Sequence variants of a minibinder against a bacterial glycosyltransferase 2-like domain-containing protein

The site on this bacterial glycosyltransferase 2-like domain-containing protein poses a problem of mixed chemistry. Its largely helical surface sets leucine, methionine and aromatic side chains among lysine, arginine and other polar groups, so a binder must cover nonpolar surface while accommodating neighbours that are costly to take out of water.

Target sequence: MKGISVVIPTLHRSEFLQNTIKDLLIQDFVHPYEIIIVDQSTNFDSIIDDYARQYDNIKYYHITDFRGLPEARNFGWQCATYEYILYIDDDIQCDQTLLSEHFKYLQKEDIGVVAGGITEVHKENTDVKVGKFVSKTASPLAGFHKKGCFEVDHAKGANFSTKKEILKQVGGVDENLTKGAALYEETDFCLRVKKMGYKILFNSQAHLYHLAAATGGCRVEEIEKYLYSLVRNRSLIIERHIKGFNKMSSELYLLKLVLAYVWAYKKKSLLNIYHAARKEGKIAGKTSVKCTTYRDE

Starting minibinder sequence: MSEKDYKELEKYLKRLAKNLDDPDVIEETEDFLVRALKKILDFSEEQLRNFASLLVDMFRDFAREEDPEETIEQFIRHLRDIF

Folding the sequences together gives this model.
Amino acid sequence: MKGISVVIPTLHRSEFLQNTIKDLLIQDFVHPYEIIIVDQSTNFDSIIDDYARQYDNIKYYHITDFRGLPEARNFGWQCATYEYILYIDDDIQCDQTLLSEHFKYLQKEDIGVVAGGITEVHKENTDVKVGKFVSKTASPLAGFHKKGCFEVDHAKGANFSTKKEILKQVGGVDENLTKGAALYEETDFCLRVKKMGYKILFNSQAHLYHLAAATGGCRVEEIEKYLYSLVRNRSLIIERHIKGFNKMSSELYLLKLVLAYVWAYKKKSLLNIYHAARKEGKIAGKTSVKCTTYRDE
Amino acid sequence: MSEKDYKELEKYLKRLAKNLDDPDVIEETEDFLVRALKKILDFSEEQLRNFASLLVDMFRDFAREEDPEETIEQFIRHLRDIF
């Protein structure tokens, strides 16, 4: 059915989510759309449930039987009514054109993903080549605040759209990437879509402001968990998507990054994390994409 | 690592590329890397051994899949960038 299903994963951020919903309710989009909220918070959100009761196009799912960002994204597209899926974070600001600007290009047959514009409000907007995936380092570059409309290698998870049929074809978002911080899940998805022969198109006019504020210091336990996810998921990406000498280059670049963490935190035990996480990531990179079935067709 | 160390490593890697599954050649290469890395990394003996073993395993994997002489050149070039 022609239209957009907006999928918003959320975790313990009700106030941000409420503001995001308000901006989504004023879209100039002339086709049907729905807002699917996948809430993995501990407690049921009665305020969001009230929105879902007030507006026929808002659907609220409070989830207690699975966890993870890839899982939430897979649940969301499997619940979707419409053929186009828009993924956004729960903490954005946008004008009335977000949906219509995504739709404009997404309806083209050779486009598999539209990467939207993103201005980071509380983080640096880096001057890099927009949406480039650098094979020599396995680095997914951002730069989505820049202007233009052109082909890129990947999108940022806070603002990208795709087709439900493409999600089915490529096997969804890979739940093997869920451990820890769920890094690189959208990059892996985009690279799999490209391998199928589709284009990833950046459209800066499909724009939002991303409000995630920098948080305070990181506990030692949190840095170890973050590094584990970074190494595991990056090793998966390298194993799955990079061939030849670029694979060697990117593997050794990952080691360089880990050594930088060891020196920055003055903690030699982080090297042990590298060894374990890399082994796990390489194994996962050789396995099929994992997508749980949440809805029978 | 010094240029002398990299030239010596090249000799070990040339021998290893011709004997990828020879445990004695593997061990000799690991032993050299432990000695060379000990000069520049303040790690325990176990950590140095594990790290050397990882580097040798990486090299062996790439030398099976790609041209061995080019693998040696690329591997050493990247190690220079890291260390």
């Amino acid at each position: 059915m022609k239209g957009i299903s907006v999928v918003i994963p959320t975790l313990h951020r009700s106030e941000f989510l409420q503001n995001t919903i308000k901006d989504l309710l004023i879209q100039d989009f002339v086709h049907p759309y729905e807002i699917i909220i996948v809430d993995q918070s501990t407690n049921f959100d009665s305020i969001i449930d009230d929105y879902a009761r007030q507006y026929d196009n808002i659907k609220y799912y409070h989830i207690t039987d699975f966890r993870g960002l890839p899982e939430a994204r897979n649940f969301g597209w499997q619940c979707a009514t419409y053929e186009y899926i828009l993924y956004i974070d729960d903490d954005i600001q946008c004008d009335q054109t977000l949906l219509s600007e995504h739709f404009k290009y997404l309806q083209k047959e050779d486009i598999g993903v539209v990467a939207g514009g993103i201005t980071e409000v509380h983080k640096e907007n880096t001057d890099v080549k927009v949406g480039k995936f650098v094979s020599k380092t396995a680095s997914p570059l951002a730069g989505f605040h820049k202007k233009g409309c052109f082909e890129v290698d990947h999108a940022k998870g806070a603002n990208f759209s795709t087709k439900k049929e493409i999600l089915k074809q490529v096997g969804g978002v890979d739940e093997n990437l869920t451990k820890g911080a769920a890094l690189y899940e959208e990059t892996d998805f985009c690279l799999r879509v490209k391998k199928m022969g589709y284009k990833i198109l950046f459209n800066s006019q499909a724009h939002l402001y991303h409000l995630a504020a920098a948080t305070g210091g990181c506990r030692v336990e949190e840095i170890e968990k973050y590094l584990y996810s970074l190494v595991r998921n990056r090793s998966l990406i390298i194993e799955r998507h990079i061939k030849g000498f670029n694979k060697m280059s990117s593997e050794l670049y990952l080691l360089k990054l880990v050594l930088a963490y060891v020196w920055a935190y003055k903690k030699k035990s982080l090297l042990n994390i590298y060894h374990a996480a890399r082994k796990e990531g390489k194994i996962a990179g050789k396995t099929s994409v994992k997508c749980t079935t949440y809805r029978d067709e | 690592m010094s240029e002398k160390d990299y030239k010596e490593l090249e000799k070990y890697l040339k021998r290893l590329a011709k004997n990828l599954d020879d445990p004695d050649v593997i061990e000799e290469t690991e032993d050299f890397l432990v000695r060379a890395l000990k000069k520049i990394l303040d790690f325990s003996e176990e950590q140095l051994r594990n790290f050397a073993s990882l580097l040798v395993d990486m090299f062996r994997d790439f030398a099976r899949e790609e041209d061995p002489e080019e693998t040696i050149e690329q591997f050493i070039r990247h190690l220079r960038d890291i260390f």

All structures and mutation effects described here come from computational prediction rather than measurement. Each design is compared with the parent sequence, meaning the best sequence up to that point. Residues numbered up to 83 belong to the binder, and those in the 200s belong to the target.

Q74→F, in binder helix 4, is predicted to be deleterious. The glutamine rests against target F245, and the phenylalanine keeps that contact while also reaching M248 and S249. The added contacts do not explain the decline, although a bulky, rigid ring may be awkward to accommodate here.

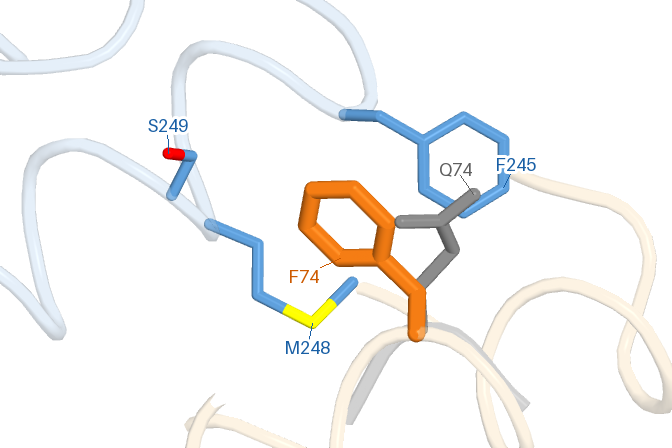
Q74→F with target F245, M248 and S249, showing the old side chain in gray, the new one in orange and target residues in blue. The close-ups each come from a single predicted structure, whose polar contacts are dashed; the text follows the consensus of the predictions, so the two can differ.

With L54→Q, in helix 3, predicted affinity rises. The leucine lies against target Y274 and H275, whereas the glutamine stays against H275 and hydrogen bonds to both H275 and R278. Binder Q47 also gains a hydrogen bond to N272. An amide probably suits these polar neighbours better than a hydrocarbon does. This design becomes the parent sequence.

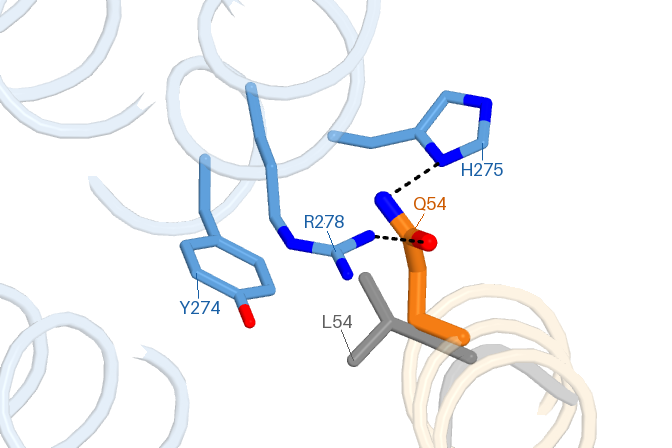
L54→Q with target Y274, H275 and R278.

D57→E + F62→I, both in helix 3, is predicted to be strongly beneficial. D57 has no persistent target partner, but glutamate, longer by one methylene, forms a salt bridge with R278. I62 retains the phenylalanine's contacts with K247 and M248 and adds F245, while Q54 loses its hydrogen bond to R278 in this model. Charge pairing, a better nonpolar fit or both could account for the gain, and their shares cannot be separated. Both mutations are carried forward.

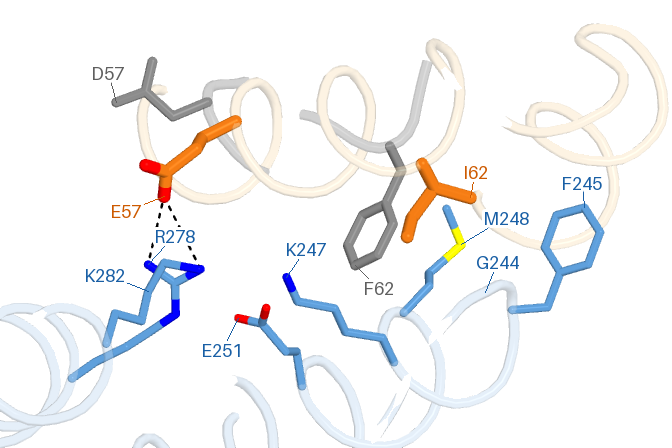
D57→E + F62→I with target residues including F245, K247, M248 and R278.

Predicted affinity falls sharply with the loop mutation F43→Y. The phenylalanine sits among target L259, V262, K268 and L271, of which tyrosine keeps only K268 and L271. Binder Q47 also loses its hydrogen bond to the K268 backbone. The added hydroxyl is likely a poor match for this mostly nonpolar patch and may displace the ring. F43 is retained.

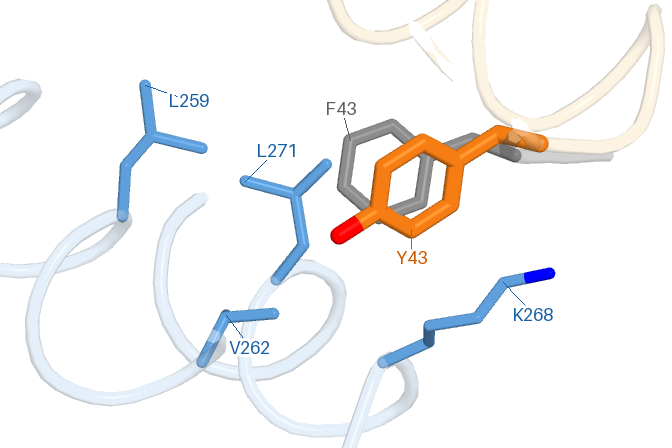
F43→Y with target L259, V262, K268 and L271.

L55→V, in helix 3, is predicted to be strongly deleterious. Leucine only grazes target L252 and L255, and valine grazes L255 alone, a difference that hardly explains so large an effect. The shorter, β-branched valine may weaken the helix or the binder's internal packing. The parent sequence keeps L55.

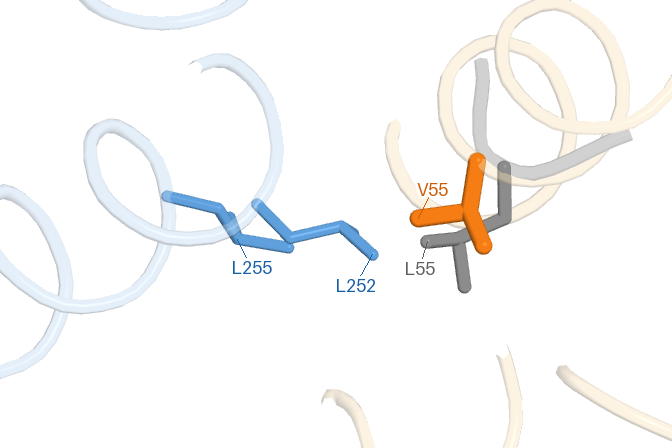
L55→V with target L252 and L255.

For F51→L, one turn earlier in the same helix, predicted affinity rises. Leucine preserves the contact with target L255 and gives up the ring's contact with H275. Farther along, binder D61 gains a salt bridge with K247 but also approaches the like-charged E239. The smaller side chain may let the helix settle more favorably against the target. L51 joins the parent sequence.

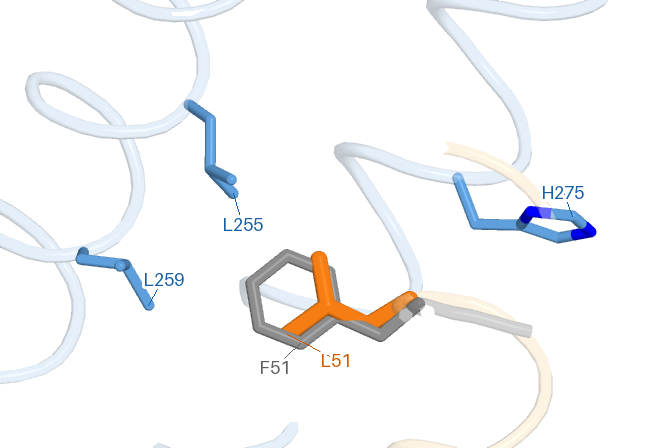
F51→L with target L255, L259 and H275.

The loop mutation E66→Q is predicted to be neutral. Both side chains lie against target F245, which suggests that this contact does not depend on a negative charge. E66 stays in place.

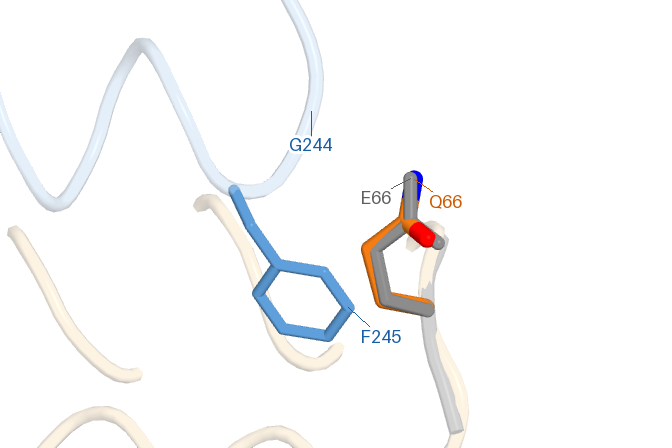
E66→Q with target G244 and F245.

Q74→T leaves predicted affinity about the same and is not adopted. Threonine touches target F245 and M248, as glutamine does in the current parent sequence, and binder T71 makes firmer contact with F245. A shorter side chain appears sufficient here.

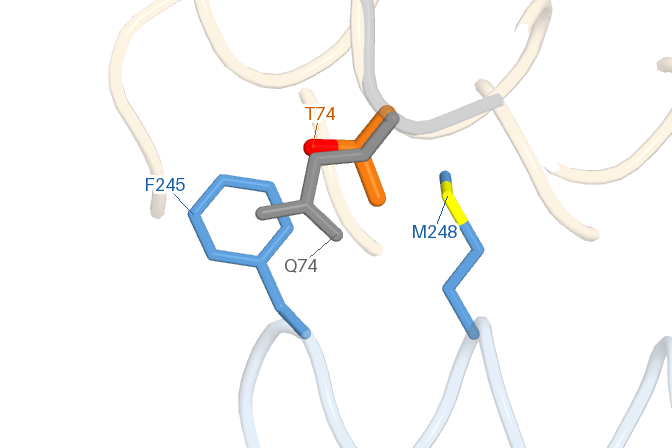
Q74→T with target F245 and M248.

Q74→A is also predicted to be neutral, and Q74 remains. Alanine keeps the contact with target F245 but loses M248, which binder H78 now reaches. The glutamine amide therefore seems to contribute little.

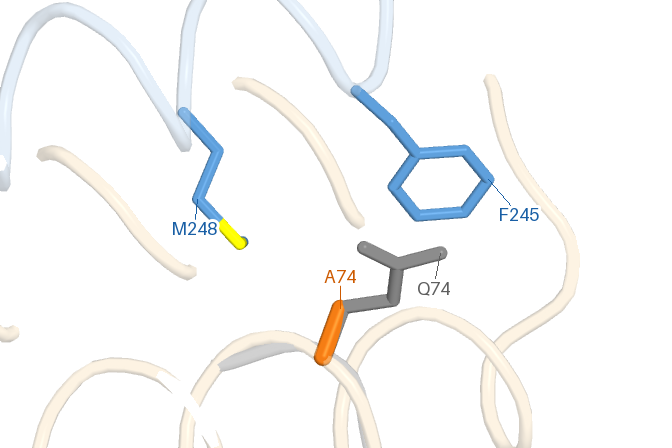
Q74→A with target F245 and M248.

With Q54→D + T71→I, predicted affinity holds steady. In the current parent sequence, Q54 lies against target Y274 and H275 and hydrogen bonds to H275 and, once again, R278. Aspartate keeps these partners, engaging R278 through a salt bridge. In helix 4, T71 only brushes F245 and M248, while isoleucine rests on F245. Elsewhere, binder D61 trades its salt bridge with K247 for one with K282 and nears the like-charged E251, and I62 exchanges F245 and K247 for G244. These gains and losses may cancel, and neither mutation is kept.

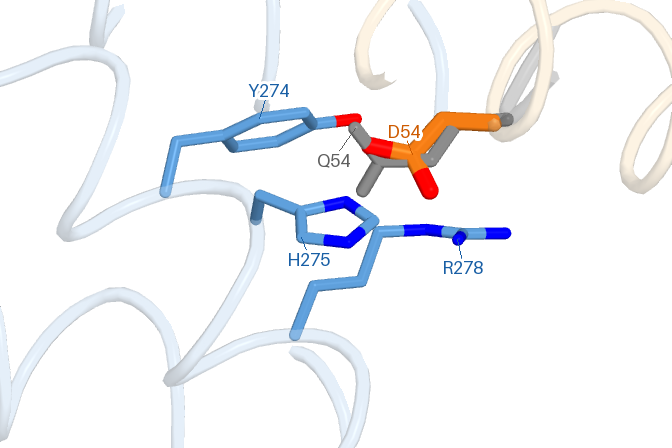
Q54→D with target Y274, H275 and R278.

Q54→T is predicted to be neutral and is set aside. Threonine preserves the hydrogen bond to target H275 and lies against Y274 and R278, though without a hydrogen bond to the arginine. Binder M58 loses its contact with R278, and D61 moves away from E239. Glutamine, aspartate and threonine all hydrogen bond to H275, which leucine cannot do, so that bond may be the useful feature at position 54.

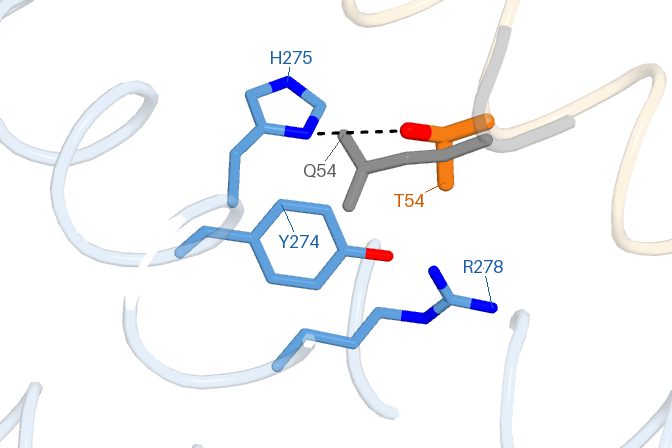
Q54→T with target Y274, H275 and R278.

The helix 4 pair E70→D + L79→M has no appreciable effect on predicted affinity. Aspartate contacts target F245 as glutamate does, and methionine loses the leucine's marginal contact with L252. The interface seems to tolerate both changes together, and the parent sequence stands.

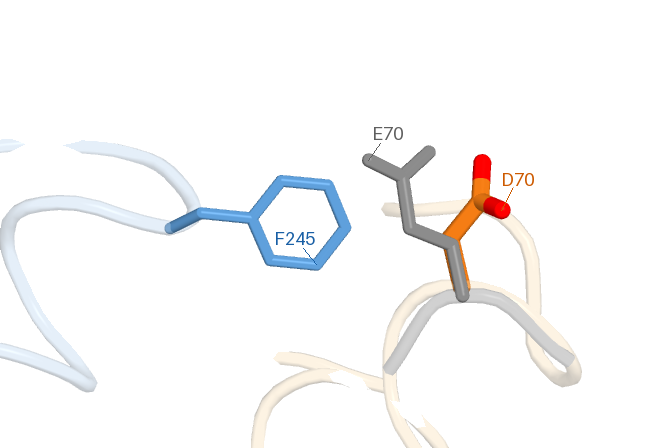
E70→D with target F245.

E57→L + F75→D is predicted to be strongly deleterious. The modelled complex is too uncertain for new contacts to be assigned. In the parent sequence, E57 pairs with target R278, and F75 in helix 4 covers M248 and L252. Leucine cannot form that salt bridge, and aspartate would put a charge against nonpolar side chains. Either could be costly, but this design does not distinguish them, and both are discarded.

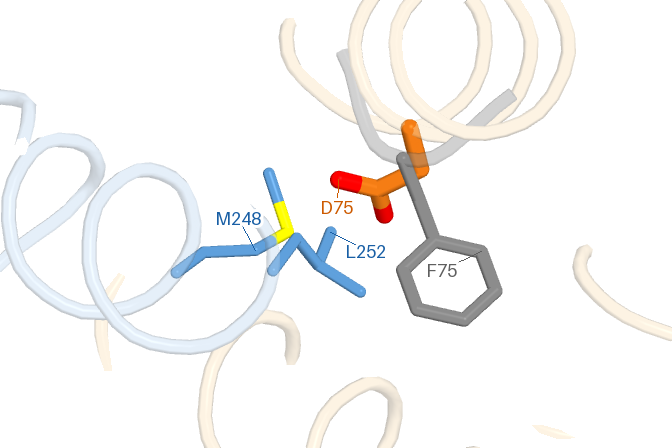
F75→D with target M248 and L252, shown with the variant laid onto the pose of the parent sequence.

Predicted affinity falls with Q47→L + D81→W. In helix 3, Q47 hydrogen bonds to target N272 and the K268 backbone, whereas leucine simply rests on L271. In helix 4, tryptophan replaces the D81 salt bridge to K256 with packing against Y253 and K256. Binder H78 gains a hydrogen bond to S249, and D61 leaves both K247 and E239. The new packing probably fails to repay the lost polar interactions, although neither mutation can be blamed alone. Q47 and D81 are retained.

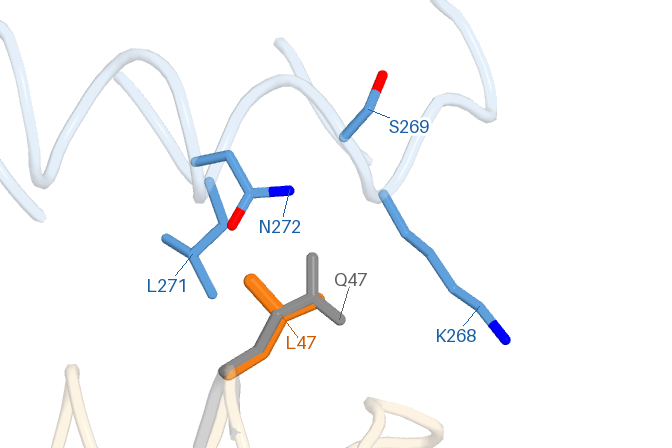
Q47→L with target K268, S269, L271 and N272.

L79→A is predicted to be neutral and is not carried forward. The leucine's glancing contact with target L252 disappears, binder F83 loses contact with L259, and D61 again leaves K247 and E239. Together with the methionine variant, this suggests that position 79 matters little to the interface, and the D61 salt bridge also appears dispensable.

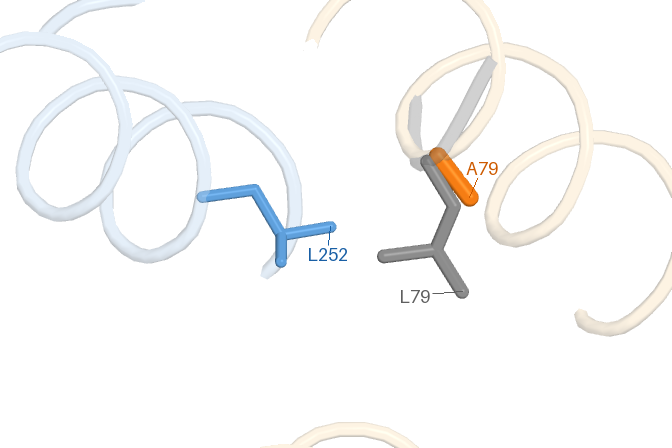
L79→A with target L252.

For T71→L, predicted affinity is essentially unchanged, so T71 stays. Leucine turns the threonine's faint contacts with target F245 and M248 into steady ones. Meanwhile, binder I62 exchanges K247 for G244, Q54 settles against R278, and D61 approaches the like-charged E251. As in the design containing I71, more nonpolar surface here appears to bring no net benefit.

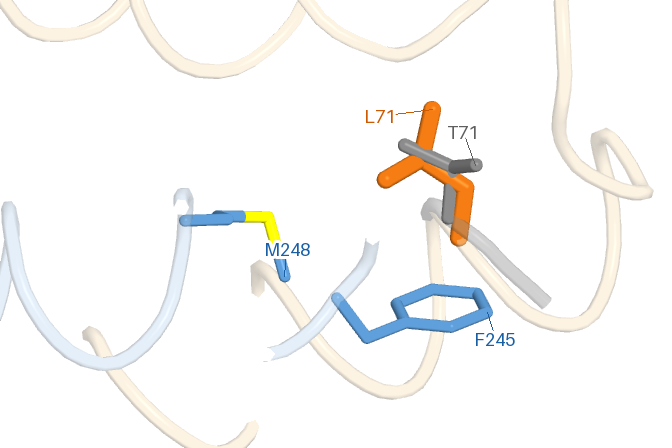
T71→L with target F245 and M248.

Q74→M is predicted to be neutral and is not adopted. Methionine keeps the contact with target F245 but loses M248, and binder D61 moves away from E239. Position 74 thus seems to accept small or flexible side chains. Only phenylalanine, tested in the starting sequence, lowers predicted affinity.

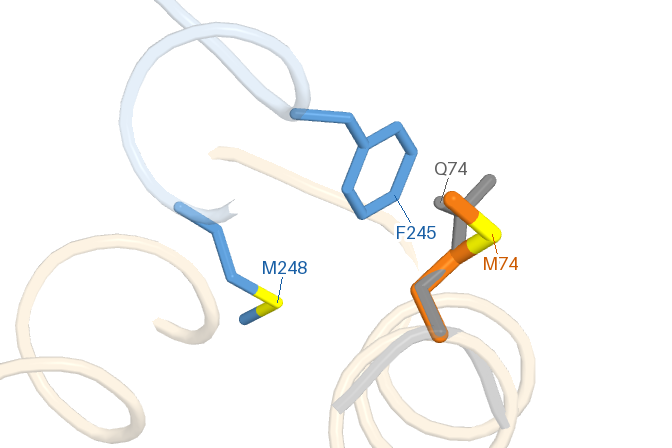
Q74→M with target F245 and M248.

The best design overall carries F51→L + L54→Q + D57→E + F62→I. Its predicted affinity is far higher than that of the starting sequence, and its interface is modelled with confidence.

Final minibinder sequence: MSEKDYKELEKYLKRLAKNLDDPDVIEETEDFLVRALKKILDFSEEQLRNLASQLVEMFRDIAREEDPEETIEQFIRHLRDIF

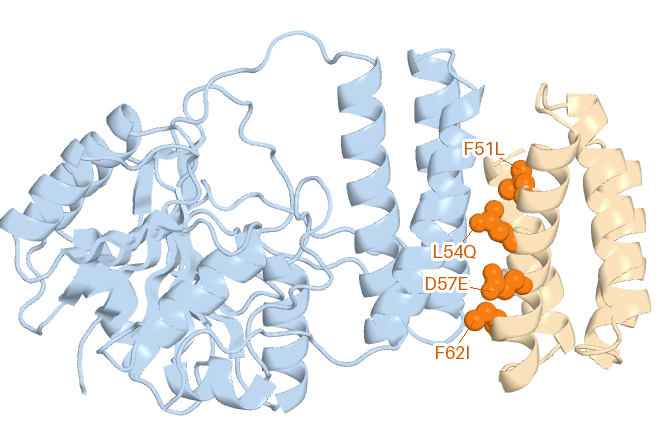
The whole final complex, with the target in pale blue, the binder in pale orange and side chains that differ from the start as orange spheres.

The predictions favor a binder that covers the target's nonpolar surface with closely fitting hydrophobic side chains. Binder F43 sits against L259, V262 and L271, L51 against L255, M58 against L252, I62 against F245 and M248, and F75 against M248 and L252. Leucine is preferred to phenylalanine at position 51, and to valine at position 55 despite little direct contact there. Around this surface, the favored design supplies polar partners: a hydrogen-bonding residue at position 54 for target H275, Q47 for N272 and the K268 backbone, and the acidic D42, E57 and D81 for K268, R278 and K256, respectively. Support for positions 47, 57, 62, 75 and 81 comes from paired mutations, and that for 42 and 58 from modelled contacts alone.

Binder positions 66, 70, 71, 74 and 79 tolerate substitution but offer no predicted gain among the residues tried. The predictions argue against a ring hydroxyl at position 43, phenylalanine at 74, exchanging the polar pair at 47 and 81 for hydrophobic residues, and removing the acid at 57 while placing a charge at 75.